Designing a minibinder against coagulation factor V

The target is a protein annotated as coagulation factor V from Scleractinia, the stony corals, and the sequence may cover just one domain. Its binding site spans strands and loops that mix hydrophobic, polar and charged side chains.

Target sequence: MVCHRPSPILLIGLLCFVLTFGEEGDNGCFEALGIQSGEFDDGEIAASSMLKNFSSTDAWCPPKVDENQYLQVDLSRKTEITKLATQGEIGSKDRHVKTYALLYSDDGKKWKQYESHGKEKIFQANNDSFTVHHNLLDKPLVTRYIRVNPRTWENAICLRLELYGCDV

Starting binder, 73 residues: QENDDDYEIIQLYMEKSRKSSNIYGVLGVFKHKKTGEKKGVNARVVDGKLEPKKPVSDSIFEKLDEKVKEALQ

All structures here are computed, as is every verdict on whether a mutation helps, harms or leaves binding alone; nothing is measured.

1. What happens when the binder takes Q11K, M14V, K31R and K53H together? The modelled interface improves over the start, and this mutant becomes the best design so far. In a binder loop, Lys53 hydrogen-bonds to target Ser55 and Thr57 and forms a salt bridge with Asp58; His53 instead rests against Thr57 and hydrogen-bonds to the Gln36 backbone. On the binder's strands, Lys11 lies against target Phe130 as Gln11 does, while Val14 and Arg31 make no lasting contact. The pose shifts, adding a backbone hydrogen bond between binder Arg18 and target Ala32. This comparison alone cannot apportion credit.

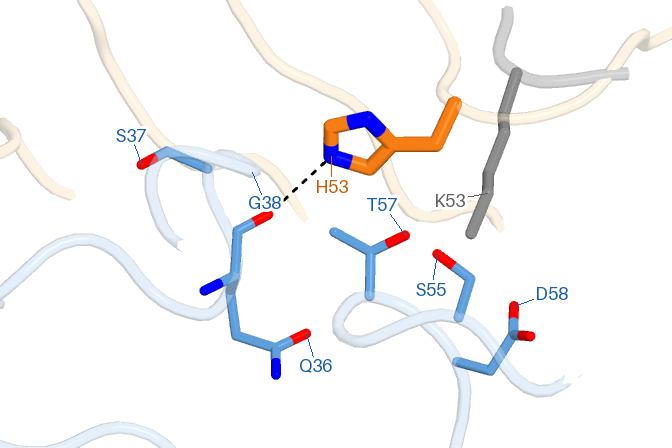
K53H beside target Gln36, Ser55, Thr57 and Asp58, with the old side chain gray, the new one orange and target residues blue. Dashes in these pictures mark polar contacts in a single prediction; the description keeps to bonds found in a majority of the models.

2. How does K38Y, in the binder's third strand, fare? It scores far below the best design so far. Lys38 lies against target Phe130, and although tyrosine could in principle pair with that ring, the mutant cannot be placed reliably, so no contacts explain the loss.

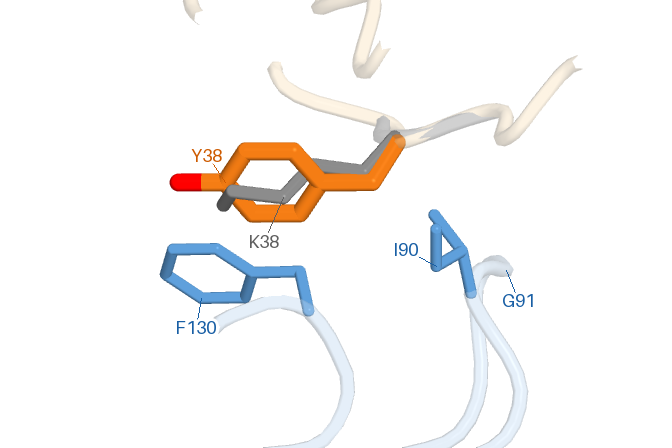
K38Y laid onto the earlier pose, near target Ile90, Gly91 and Phe130.

3. What does V29I do in the second strand? The mutant is expected to be a weaker binder. Val29 touches target Ile90, and isoleucine, one carbon larger, also reaches Phe130. The added contact does not account for the decline, though the space may simply suit valine better.

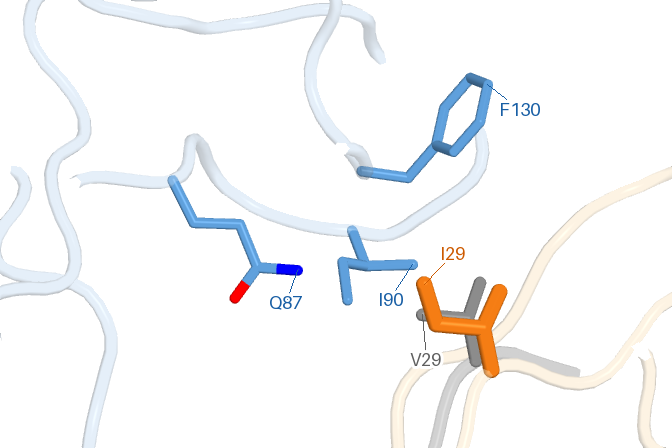
V29I with target Gln87, Ile90 and Phe130.

4. What follows from H53K, which restores the original loop residue? The modelled interface deteriorates. Lysine regains its bonds to target Ser55, Thr57 and Asp58, but the Gln36 backbone bond goes, the pose shifts, and binder Arg18 loses its backbone pairing with target Ala32. This isolates His53 as useful, perhaps because it supports a better overall seating.

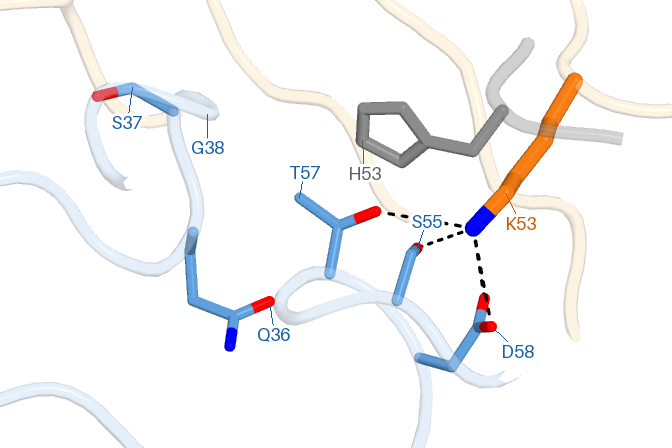
H53K with target Gln36, Ser55, Thr57 and Asp58.

5. How do K11Q, K16E, S17E and I23L work in combination? The mutant is predicted to be a much weaker binder and has no dependable pose. Before the change, binder Ser17 hydrogen-bonds from a loop to target Glu39, which binder Ile23 also touches. New glutamates near that acid may be repelled, but no single mutation can be blamed.

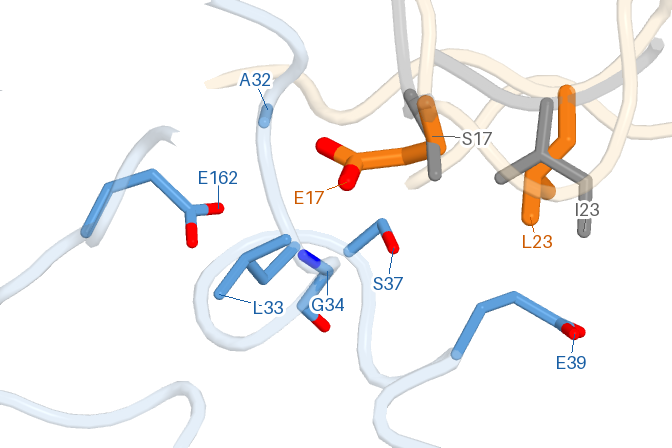
S17E and I23L near target Ala32, Ser37, Glu39 and Glu162.

6. What about K11E, G25S, E37K and K38Y, spread over the binder's strands? Together they score far below the best design so far. Ser25 gains contact with target Gln36 and Ser37, but binder positions 11 and 37 nearly lose hold of target Phe130 and Ser92, respectively. Tyr38 does meet Phe130 here. Both mutants carrying K38Y fare badly, making it a suspect without clearing the other mutations.

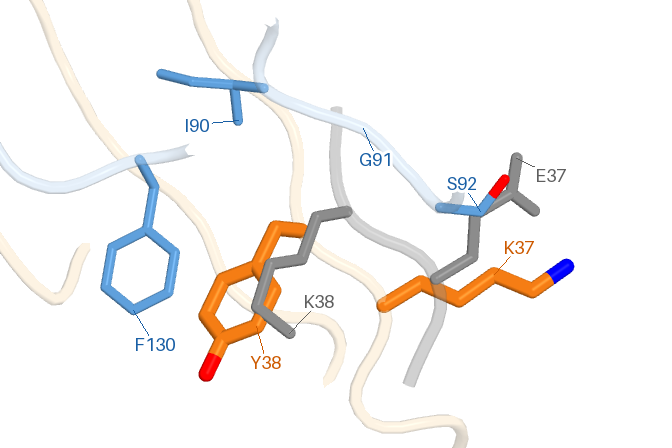
K38Y and E37K with target Ile90, Ser92 and Phe130.

7. What is the effect of N42L in the third strand? Weaker binding is expected. Asn42 hydrogen-bonds to target Gln36, whereas leucine only leans on Thr57. Leucine is similar in size but lacks the amide, so this position probably needs a polar group.

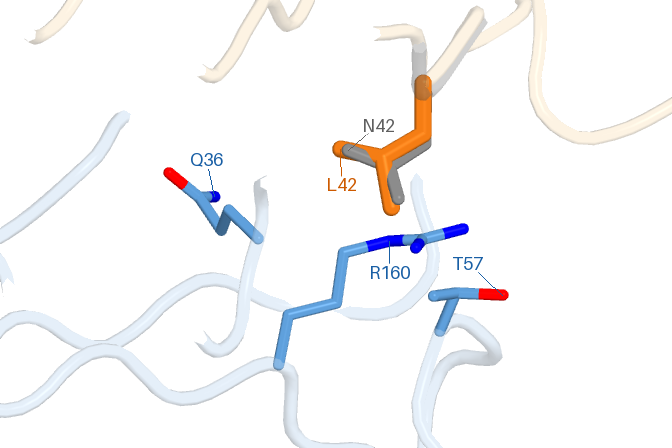
N42L with target Gln36, Thr57 and Arg160.

8. How does the same strand respond to G40F? The modelled interface deteriorates sharply. Gly40 only grazes target Ile90, while phenylalanine reaches Gln87, Glu89, Ile90, Phe130 and Arg160. Meanwhile binder Leu27 and Val29 come away from target Ile90, and binder Glu37 from target Ser92. The ring seems to make room by displacing its neighbors.

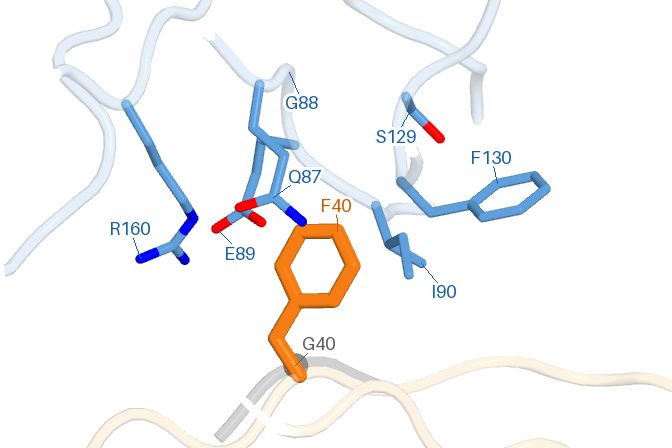
G40F among target Gln87, Glu89, Ile90, Phe130 and Arg160.

9. Does the loop mutation S20D make a difference? It scores above the best design so far and is carried forward. Ser20 brushes target Glu39, and aspartate has no persistent target partner. Elsewhere binder Glu15 gains contact with target Ala32, but the contacts offer no clear reason for the improvement.

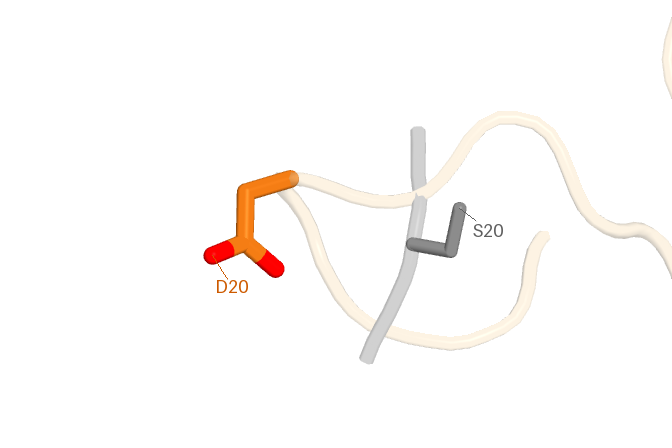
S20D, with the old binder laid onto the new pose and no target residue close enough to draw.

10. What comes of L12Y in the first strand? This mutant is expected to bind more weakly. Neither leucine nor tyrosine holds a consistent target contact in this comparison, so the cost of the larger, more polar ring is unexplained.

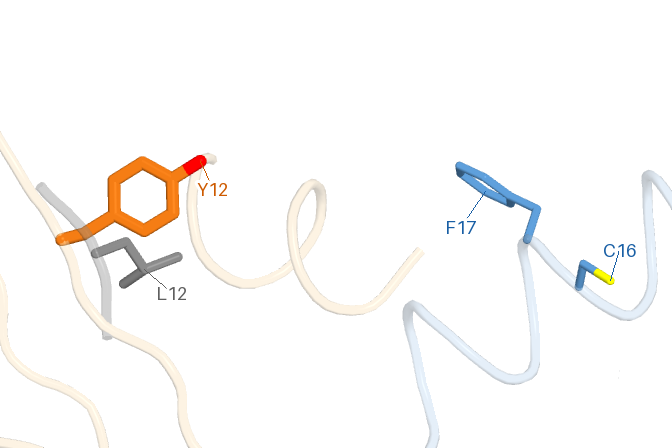
L12Y near target Cys16 and Phe17.

11. Where does L27R, in the second strand, lead? The modelled interface improves, and the mutation is kept. Leu27 sits against target Gln87 and Ile90; arginine lies along Gln36 and Val132 and hydrogen-bonds to Gln87. Its long stem and polar tip plausibly suit this mixed surface. Among other adjustments, binder Tyr13 gains contact with target Val18, and binder Asn42 switches its hydrogen bond from target Gln36 to Arg160.

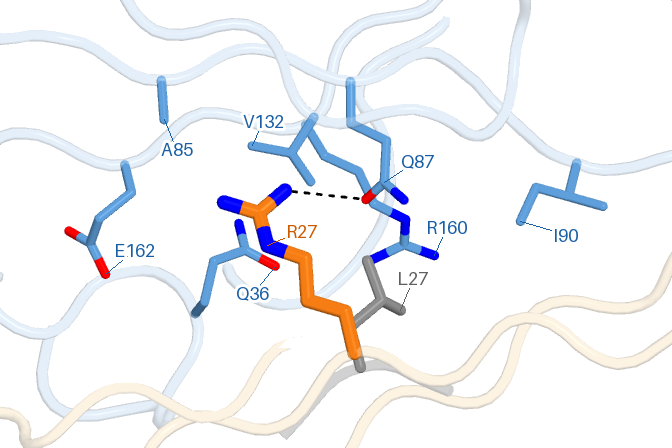
L27R with target Gln36, Gln87, Ile90 and Val132.

12. What do I9V, E15D, K39Q and H53N do together? They score far below the best design so far, leaving the pose uncertain. Beforehand, binder Ile9 and Lys39 hardly reach the target, but Glu15 touches target Thr20 and hydrogen-bonds to Tyr164, and binder His53 bonds to the target's Gln36 backbone. The smaller aspartate and asparagine may fall short of these partners, though their effects are not separated.

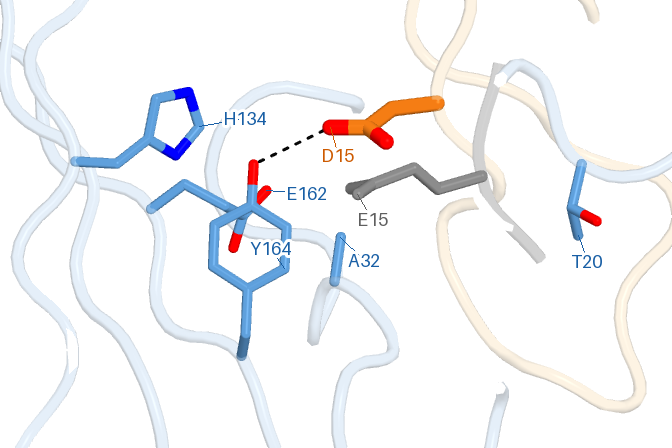
E15D with target Thr20, Ala32, Glu162 and Tyr164.

13. How does R18L, in a binder loop, turn out? A far weaker binder is predicted, with no trustworthy placement. Arg18 pairs its backbone with target Ala32 and forms a salt bridge with Glu39. Leucine could still offer the backbone bond, so losing the long, positive side chain is the likely problem.

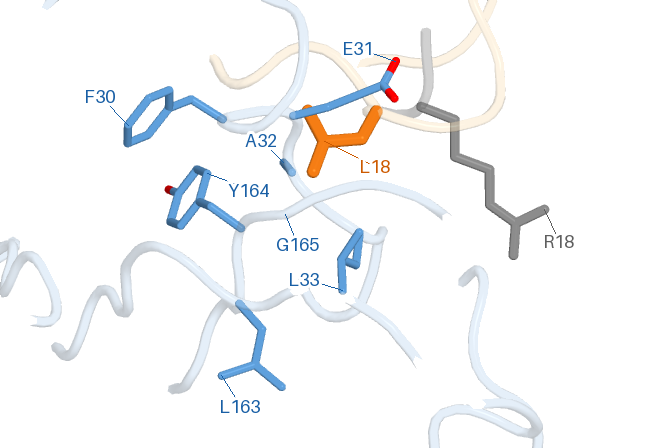
R18L laid onto the earlier pose, near target Glu31, Ala32, Leu33 and Tyr164.

14. What results from combining Y13H, E15M, S17A and R27D? The modelled interface deteriorates greatly, and no convincing pose emerges. Each replaced binder residue hydrogen-bonds to the target: Tyr13 to the Val132 backbone, Glu15 to Tyr164, Ser17 to Ser37 and Glu39, and Arg27 to Gln87. Disturbing these bonds while reversing the charge at position 27 probably costs too much, but each mutation's share is unknown.

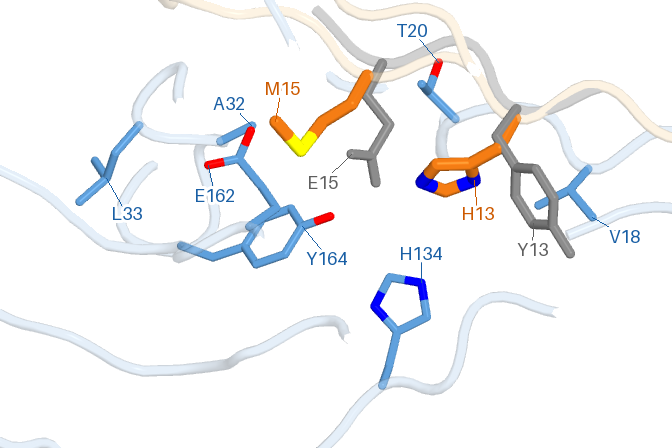
E15M and Y13H laid onto the earlier pose, near target Val18, Thr20, His134 and Tyr164.

15. Does A71V, in the binder's helix, make a difference? It scores about level with the best design so far and is not kept. Ala71 skims target Leu19 and valine settles against it, but this extra hydrophobic contact brings no evident benefit.

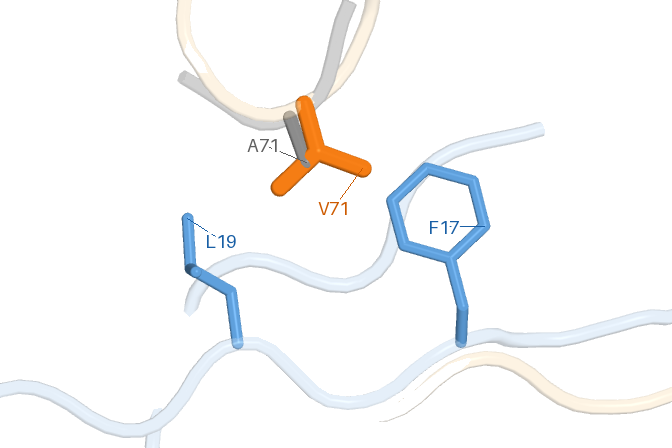
A71V with target Phe17 and Leu19.

The best design overall is mutant 11, which carries Q11K, M14V, S20D, L27R, K31R and K53H. Its interface is confidently modelled, and it is expected to be a much stronger binder than the start.

Final sequence: QENDDDYEIIKLYVEKSRKDSNIYGVRGVFRHKKTGEKKGVNARVVDGKLEPHKPVSDSIFEKLDEKVKEALQ

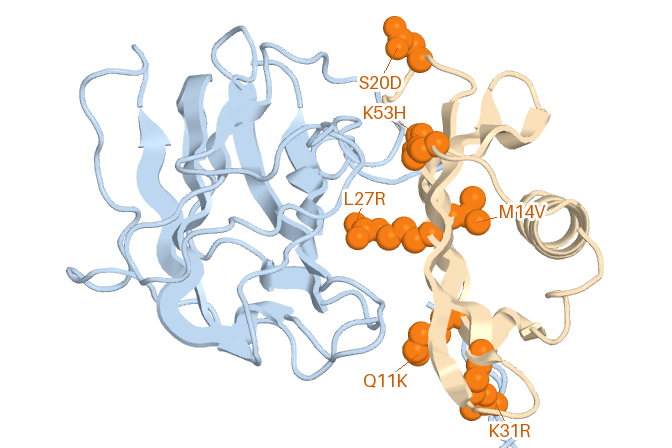
The whole final complex, with the target pale blue, the binder pale orange and side chains that differ from the start as orange spheres.

What does this target want from a binder? The predictions favor polar side chains with suitable reach. Single mutations support histidine over lysine at binder position 53, bonding to the target's Gln36 backbone, and arginine over leucine at 27, bonding to target Gln87. They also support binder Arg18 opposite target Glu39, a hydrogen-bonding Asn42 and, for unclear reasons, Asp20. Binder Tyr13, Glu15 and Ser17 supply further hydrogen bonds, although they are changed only in groups.

At the hydrophobic patches, the predictions favor keeping binder Leu12 by target Phe17, binder Val29 by target Ile90 and Phe130, and binder Lys38 along that same Phe130, with glycine left at binder position 40. They argue against tyrosine at 12 or 38, added bulk at 29 or 40, leucine at 18 or 42 and, less certainly, acids at 16 and 17. Extra contact alone is no guide to a better modelled interface, especially when it displaces contacts already in place.